Interviewer: The target is a DUF309 domain-containing protein from Siminovitchia: MIYPFSYIQFLCHFHGDRDYFECHEVLEEHWKKSGMERSSIWVGLIQVAASLYHYRRGNMRGAVKLLTRALESLSKKRSELHALGINYSQLMEILQKSLKHMKKSRLYTAIDLPIQDAELLVICKERVRRHGSSWGRLDDVWDEGIVHKHLAKTHEKKTVIQPKQ

The starting binder is an antibody Fv: VH: EVQLVESGGGLVQPGRSLRLSCAASGFTFSDYYMHWARQVPGKGLEWVSGISWSEKYTEYADSVKGRFAMSRDNAKNSLYLEMNSLRTEDTALYYCAKDDFDLLEGSDYGLDVWGQGTTVTVSS VL: DIQMTQSPSSLSASVGDRVTITCRASQSISNYLSWYQQKPGKAPKLLINSDNDLGSGVPPWFSGSGSGTDFTLTISSLQPEDFATYYCQQYSSYPFTFGQGTKVEIK

Modelled complex:
């Protein structure tokens, strides 16, 4: 099984240290190298992580917007999700449940992506363990450096926020 | 106030070169993808090229690929278009445009700010 | 390259009319489409994307809809300032491409 290294890094951050900012960073770099297609599966996966980034920070409007877009895009990519070792039906169910919780203003709860490729899962779990974390934490250890990473990193872009509505 | 101001247009002969500049202000220039577009007389709008935050990734319309080179200087808030081997069909009003795309914030309005344009005329 | 075909190429309308402009992509662009307004001698102005996200200062009588290959811009009650040329643009894949334009003229 050959998966892009950036995708493995994404999965490890997503399920390990829950560093959603880094999830976005590593896959965005891969997306750029892959031609910057805005309809790409990479954009959909990035939007899942970006949604959880905003959810954990209390930006419910941003979280809902991003997850809604991710669901719309990823729902059309069953075979591509399968090729990435993800169970399509379980993913849709998990994301829809998370969206429902966001819309009800429930407190942030981590989710796990439904990886169905056992070899991929083993590789990712070993990598997470070697970097000193544990896979699938539901009770995030509060780490302000991770939660607010965008604000703490000086070399990454700080976009001018312009409300569209 | 977000502003884009193009310069460097003019009259040139076919086969010659020209360099366009775009001065940006009112936003953190280095955070955004930037684009060139043009409007050829008798035709509508045509996208010409785009460039990523870091200048690392560029894309071009087929009609200009291999002849035009887009670059940026984030320290000077400036965007450039080097136009080589110019042809009469390159005659157009050239616009610089800001991309509102941001994966983390979820912005994707497309080209949300445009400059006034600079005219390039390629004729013998 | 993805071709964007607008319809109609031009139309005449009166103030207060409902105006509909369509844009068809030669292949699926999901929902990565935006609409621009251009008045003579002016730069294009971003109006709206297919999600009804309005551009800065765009009046509420503009709306957009569609997904996949078929998209619509609707002006629910045409105002005097809305006589202009309208363009759709796909931003799904490179090269980005515009429709040929639709000129909306006063009747």
């Amino acid at each position: 099984m050959i998966y892009p290294f950036s995708y493995i890094q994404f999965l490890c951050h997503f399920h390990g240290d829950r560093d959603y900012f880094e999830c976005h960073e590593v896959l965005e770099e891969h997306w750029k190298k892959s031609g910057m297609e805005r309809s790409s599966i990479w954009v959909g996966l990035i939007q899942v992580a970006a949604s959880l980034y905003h959810y954990r920070r209390g930006n419910m409007r941003g979280a809902v917007k991003l997850l809604t877009r991710a669901l719309e895009s990823l729902s059309k990519k069953r075979s591509e999700l399968h090729a990435l070792g993800i169970n399509y039906s379980q993913l849709m169910e998990i994301l829809q449940k998370s969206l429902k919780h966001m819309k009800k203003s429930r407190l942030y709860t981590a989710i796990d992506l439904p990886i169905q490729d056992a070899e991929l899962l083993v590789i990712c779990k070993e990598r997470v363990r070697r970097h000193g974390s544990s896979w699938g934490r539901l009770d995030d250890v509060w780490d302000e450096g991770i939660v607010h990473k965008h604000l703490a990193k000086t070399h990454e872009k700080k976009t001018v926020i312009q409300p569209k509505q | 106030e977000v502003q884009l101001v193009e310069s460097g247009g003019g009259l040139v002969q076919p086969g010659r070169s020209l360099r366009l500049s775009c001065a940006a202000s009112g936003f953190t220039f280095s955070d955004y993808y930037m684009h060139w577009a043009r409007q050829v007389p008798g035709k509508g709008l045509e996208w010409v090229s785009g460039i990523s935050w870091s200048e690392k990734y560029t894309e071009y319309a087929d009609s200009v690929k291999g002849r035009f080179a887009m670059s940026r200087d984030n320290a000077k808030n400036s965007l450039y278009l080097e136009m080589n081997s110019l042809r009469t069909e390159d005659t157009a009003l050239y616009y610089c445009a800001k991309d509102d795309f941001d994966l983390l914030e979820g912005s994707d309005y497309g080209l949300d700010v445009w400059g006034q344009g600079t005219t390039v005329t390629v004729s013998s | 390259d993805i071709q964007m075909t607008q319809s109609p190429s031009s139309l005449s309308a009166s103030v207060g009319d409902r105006v509909t402009i369509t844009c068809r992509a030669s292949q699926s662009i999901s929902n990565y489409l935006s609409w621009y307004q251009q008045k003579p001698g002016k730069a294009p102005k971003l109006l709206i994307n297919s999600d009804n996200d309005l551009g800065s200062g765009v009046p509420p009588w503009f709306s957009g809809s569609g997904s996949g290959t078929d998209f619509t811009l609707t002006i629910s009650s045409l105002q005097p300032e809305d006589f202009a040329t309208y363009y759709c643009q796909q931003y799904s894949s490179y090269p980005f491409t515009f429709g040929q334009g639709t000129k909306v003229e006063i009747k």

Where do they meet?

Designer: On a site of helices and loops. CDR-H3 lies against target helix residues including H24, W31, I46 and Y53, both chains meet the loop around M36 and R38, and acidic binder residues pair with R69. Numbering is sequential along each chain, and residues without VH or VL belong to the target. All structures and binding effects here are computed predictions, with no measurements behind them.

Interviewer: The first trial pairs VH F27Y with VL N49R. VH F27 has no stable target contact, and framework residue VL N49 grazes R69. What happens?

Designer: The pair ranks far worse, with no reliable pose. An arginine near R69 may be repelled, but neither mutation is tested alone.

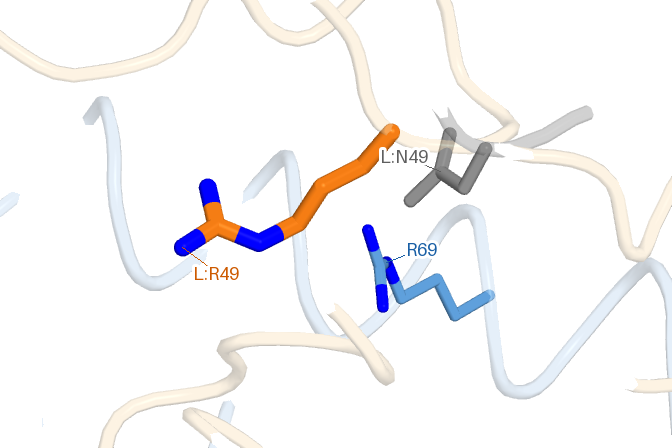
VL N49R is shown with R69, the old side chain in gray, the new one in orange and the target in blue. Here and below, any dashes link polar atoms that lie close in one sampled model; the text follows the consensus of the predictions, so the two can differ.

Interviewer: What about VH D99S with VH L103V? In CDR-H3, the aspartate forms a salt bridge with R38, and the leucine rests against E28, W31, V43 and I46.

Designer: They underperform badly in silico and yield no dependable pose. Losing the charge pair could be responsible, as could shortening the leucine.

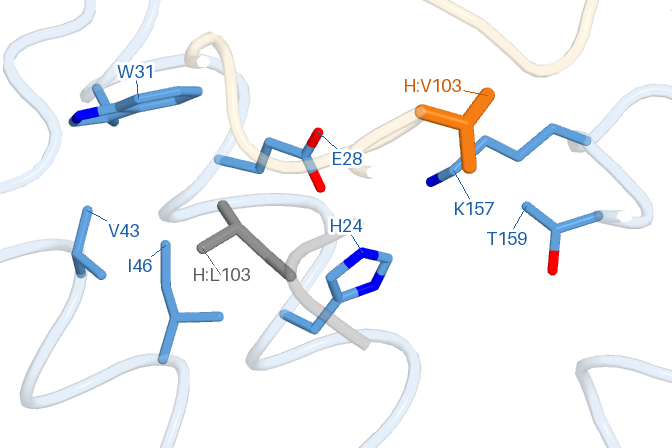
VH L103V is overlaid on the earlier pose, with E28, W31, V43 and I46.

Interviewer: And VH L103K alone, facing those same residues?

Designer: It is predicted to be strongly deleterious, and the binder's placement becomes uncertain. The largely nonpolar patch probably accommodates a charge poorly.

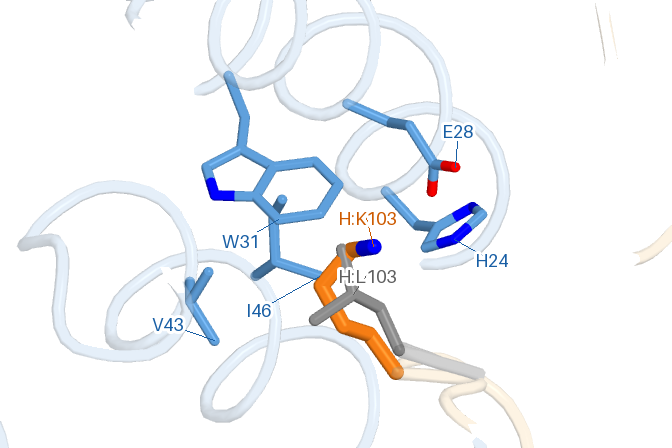
VH L103K appears with H24, E28, W31, V43 and I46.

Interviewer: Nearby VH D100 makes no consistent target contact. How does VH D100K fare?

Designer: It ranks far worse, without a trustworthy pose. Contacts don't explain this, though reversing the charge might disturb the shape of CDR-H3.

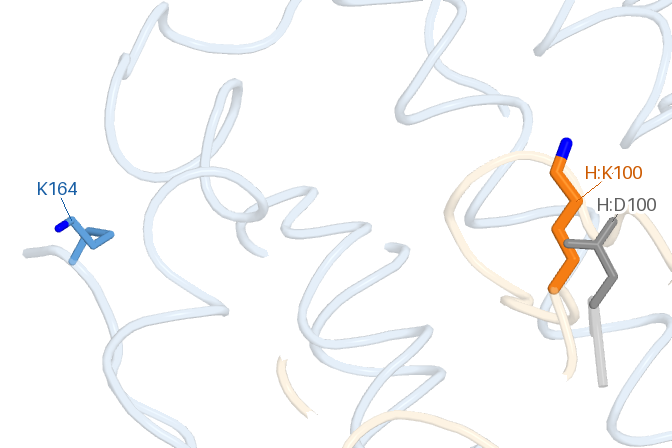
VH D100K is drawn with K164.

Interviewer: Next come VH D31W and VH F101D. The CDR-H1 aspartate lies against K158, and the CDR-H3 phenylalanine against W31 and R38.

Designer: Together they underperform by a wide margin in silico, with no convincing pose. Replacing the aromatic ring may cost packing, or the tryptophan may crowd its neighbors. The effects can't be separated.

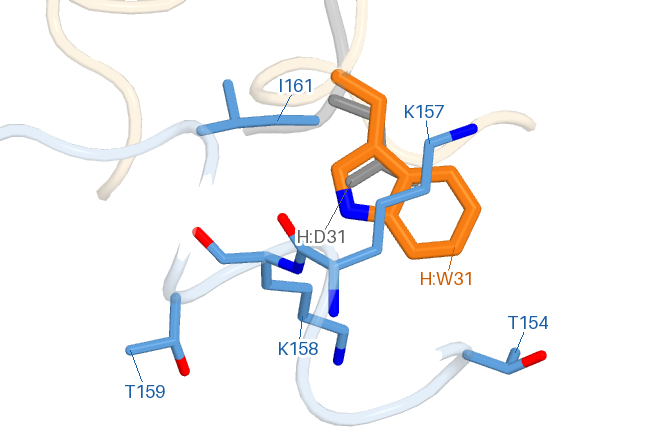
VH D31W is shown with T154, K157, K158, T159 and I161.

Interviewer: What of VH E105I with VL Y91S? The CDR-H3 glutamate just brushes H54, while the CDR-L3 tyrosine presses against R38.

Designer: This pair ranks far better and becomes the working design. The pose shifts, with VH I105 lightly touching H54, L66, K158 and I161, and VL S91 grazing R38. VH Y57 gains a hydrogen bond to E29 and VH D108 a salt bridge with K65, while VH L104 leaves H150. The benefit may come from the whole interface resettling, so neither mutation gets individual credit.

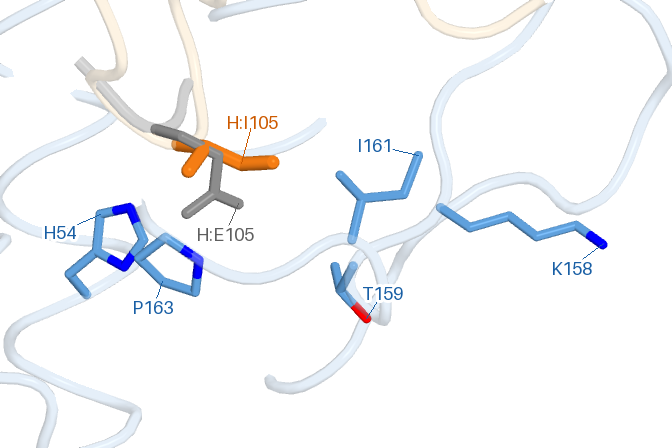
VH E105I appears with H54, K158, T159, I161 and P163.

Interviewer: In that design, VL S92 of CDR-L3 shares a backbone-to-backbone hydrogen bond with R38. What does VL S92N do?

Designer: It is predicted to be neutral, so serine stays. Asparagine keeps that bond and adds hydrogen bonds to E37 and S39. The VL S91 backbone also bonds to R38, but VL N31 loses contact with R69. The gains and costs may cancel.

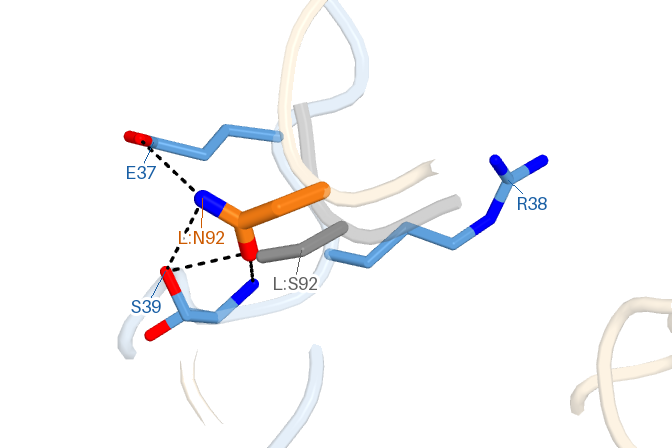
VL S92N is drawn with E37, R38 and S39.

Interviewer: Suppose both CDR1 loops change, with VH Y32H and VL Y32D. The VH tyrosine has no lasting target contact, and the VL tyrosine leans on R38.

Designer: The variant ranks far worse and can't be placed reliably. Aspartate might seem a natural partner for arginine, but the ring's packing may matter more. The VH mutation could also contribute.

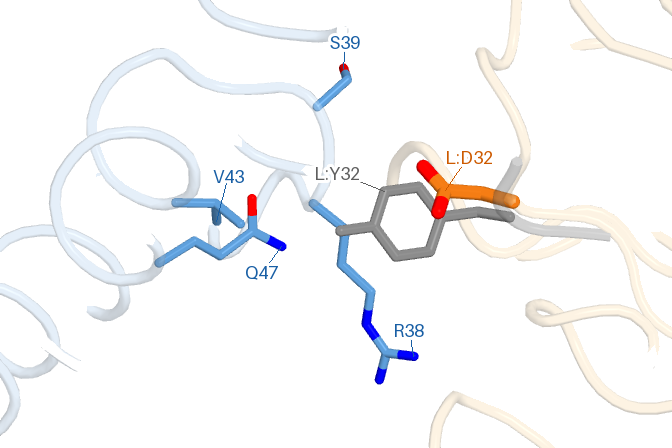
VL Y32D is overlaid on the earlier pose, with R38, S39, V43 and Q47.

Interviewer: In CDR-H3, VH L104 nestles among F21, H24, A50 and Y53, its backbone hydrogen-bonded to H54. What about VH L104K?

Designer: That is predicted to be highly deleterious, and no clear pose emerges. Burying lysine in this mostly hydrophobic pocket probably costs too much, since its charge must shed water.

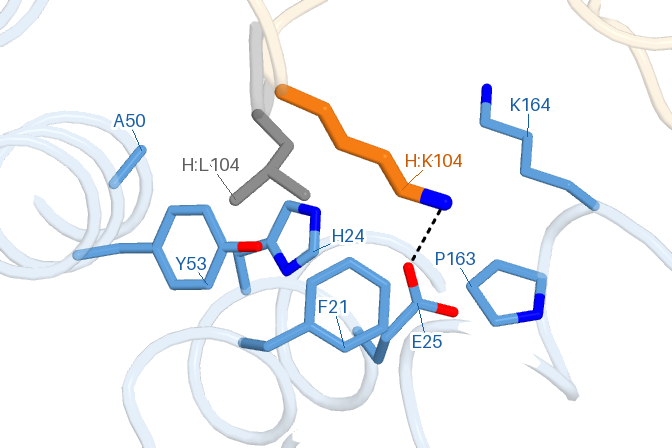
VH L104K is shown with target residues including F21, H24, A50 and Y53.

Interviewer: And VL S93G, where the CDR-L3 serine hydrogen-bonds to E37?

Designer: It ranks worse. Glycine hardly reaches E37, so the lost bond is a likely cause, perhaps along with a floppier loop.

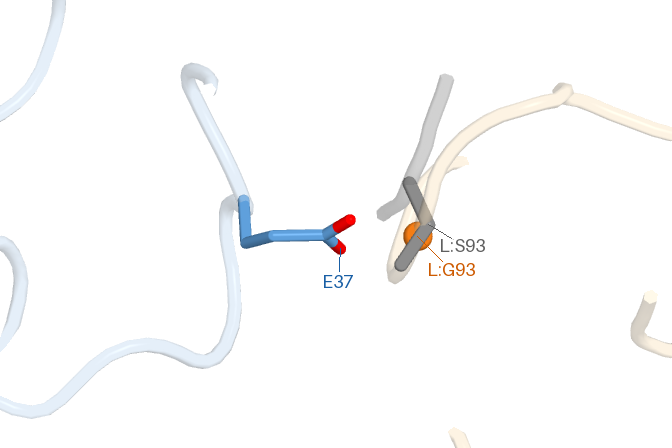
VL S93G appears with E37.

Interviewer: In the same loop, VL F96 sits against R38. How does VL F96R compare?

Designer: It underperforms severely in silico. The arginine finds no stable target contact, and the pose moves. VH D31, VH Y33 and VH W53 gain contacts with K32, R38 and M36 respectively, but VH Y57 loses E29, K32 and K33. A positive charge replacing the ring beside R38 plausibly forces the rearrangement.

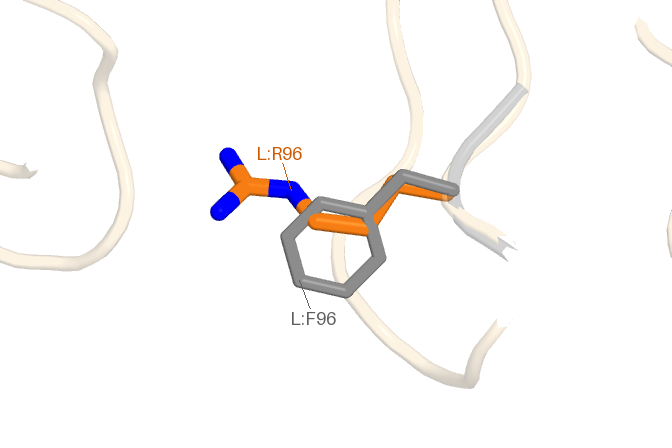
VL F96R is shown with the old binder overlaid on the new pose.

Interviewer: Its neighbor VL Y94 rests on M36. What follows from VL Y94T?

Designer: The design ranks far worse. Threonine has no consistent target contact, and the pose shifts. VL D51 now meets K65, but VH Y57 loses its bond to E29, VL S92 its bond to R38, and VL N31 its contact with R69. Threonine is probably too short to reach M36.

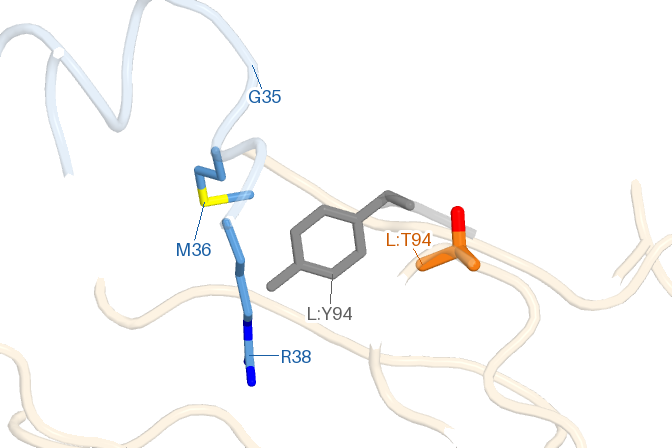
VL Y94T is drawn with G35, M36 and R38.

Interviewer: Over in CDR-H2, VH W53 skims E28, K32 and H155. What about VH W53E?

Designer: It is predicted to be beneficial and joins the working design. Glutamate forms a salt bridge with K32, which seems to outweigh the like charge of nearby E28. VH L104 also regains H150, and the VL S91 backbone bonds to R38.

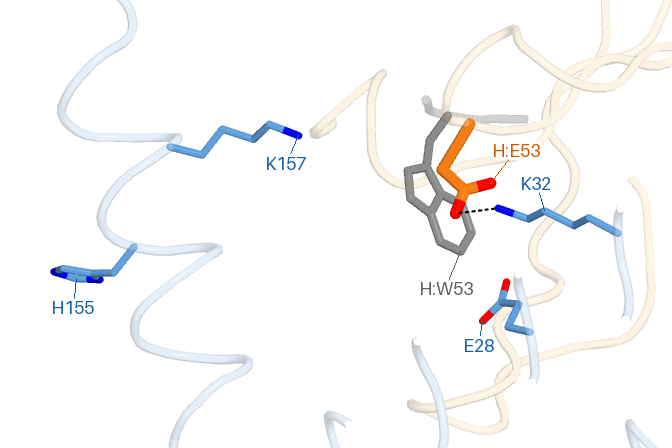
VH W53E appears with E28, K32, H155 and K157.

Interviewer: VL Y32 in CDR-L1 now lies against R38 and hydrogen-bonds to its backbone. How does VL Y32W fare?

Designer: It ranks about the same, so tyrosine stays. Tryptophan preserves both interactions, suggesting that either ring serves. VL S91 bonds to R38 through its side chain instead of its backbone, and VH L104 loses H150.

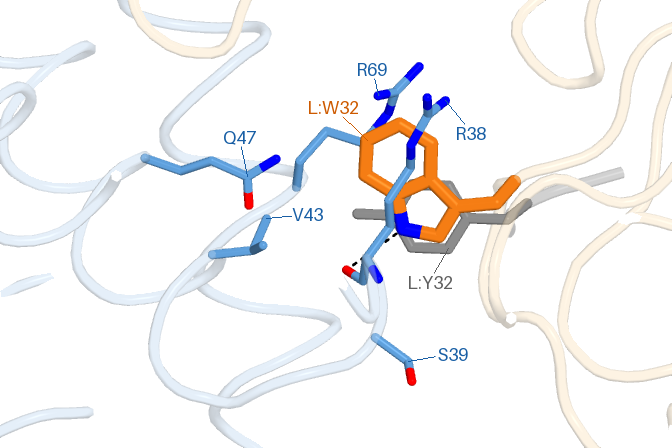
VL Y32W is shown with R38, S39, V43, Q47 and R69.

Interviewer: What about VH S107E, at a CDR-H3 position with no regular target partner?

Designer: It underperforms in silico. Glutamate only grazes K65. VL D51 gains a salt bridge with K65 and VH I105 meets T154, but the VL S91 backbone bond to R38 goes. These contacts give no clear explanation.

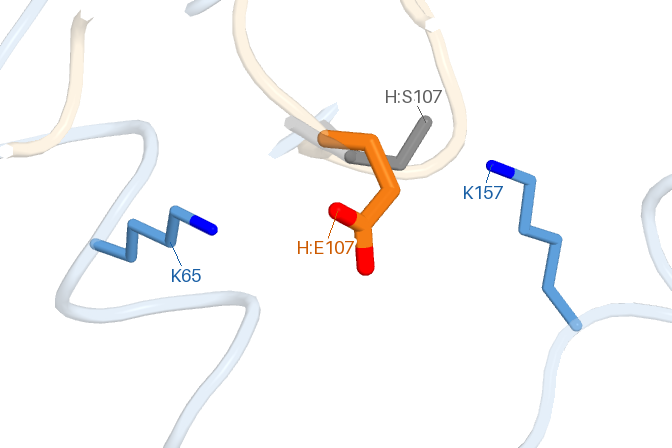
VH S107E is drawn with K65 and K157.

Interviewer: VL S92N comes up again, now alongside VH E53. The serine still shares its backbone bond with R38. What is the result?

Designer: This time it outperforms the working design in silico and is kept. Asparagine retains the R38 bond and hydrogen-bonds to both the side chain and backbone of S39, while VL D53 loses a salt bridge with K65. The S39 bonds may help, but they also appear in the neutral trial, so they don't explain the difference.

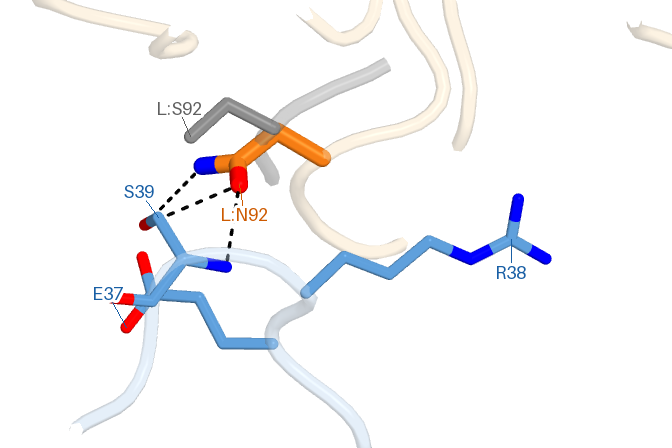
VL S92N appears with E37, R38 and S39.

Interviewer: Which design is best overall?

Designer: The one carrying VH W53E, VH E105I, VL Y91S and VL S92N. It ranks far better than the start, and its interface is confidently predicted. Its sequence is: VH: EVQLVESGGGLVQPGRSLRLSCAASGFTFSDYYMHWARQVPGKGLEWVSGISESEKYTEYADSVKGRFAMSRDNAKNSLYLEMNSLRTEDTALYYCAKDDFDLLIGSDYGLDVWGQGTTVTVSS VL: DIQMTQSPSSLSASVGDRVTITCRASQSISNYLSWYQQKPGKAPKLLINSDNDLGSGVPPWFSGSGSGTDFTLTISSLQPEDFATYYCQQSNSYPFTFGQGTKVEIK

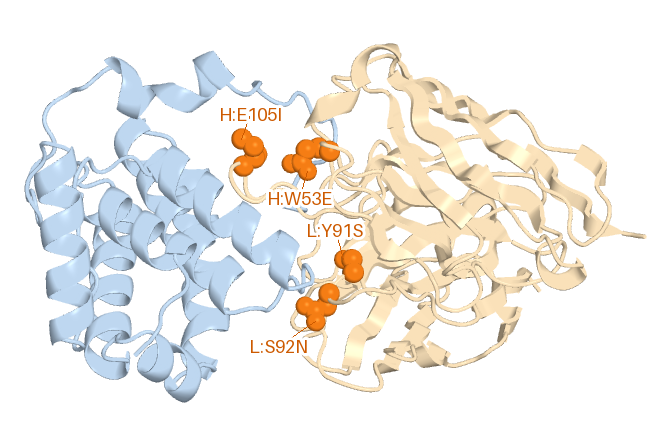
The final complex shows the target in pale blue and the binder in pale orange, with side chains changed from the start as orange spheres.

Interviewer: So what does this target want from a binder?

Designer: The predictions favor hydrophobic side chains against the helices, with VH L103 by W31 and I46, and VH L104 by F21 and Y53. Around R38, the preferred design keeps the acidic VH D99 and the rings of VH F101, VL F96 and VL Y32, where tryptophan also serves. VL Y94 supplies a ring for M36, while polar VL N92 and VL S93 bond to S39 and E37. Acids meet the other basic residues, VH E53 at K32, and VH D108 and VL D51 at R69. VH I105 and VL S91 are supported only as a pair.

The predictions disfavor lysine in place of VH D100, VH L103 or VH L104, arginine in place of VL F96, trimming VL S93 or VL Y94, and glutamate in place of VH S107.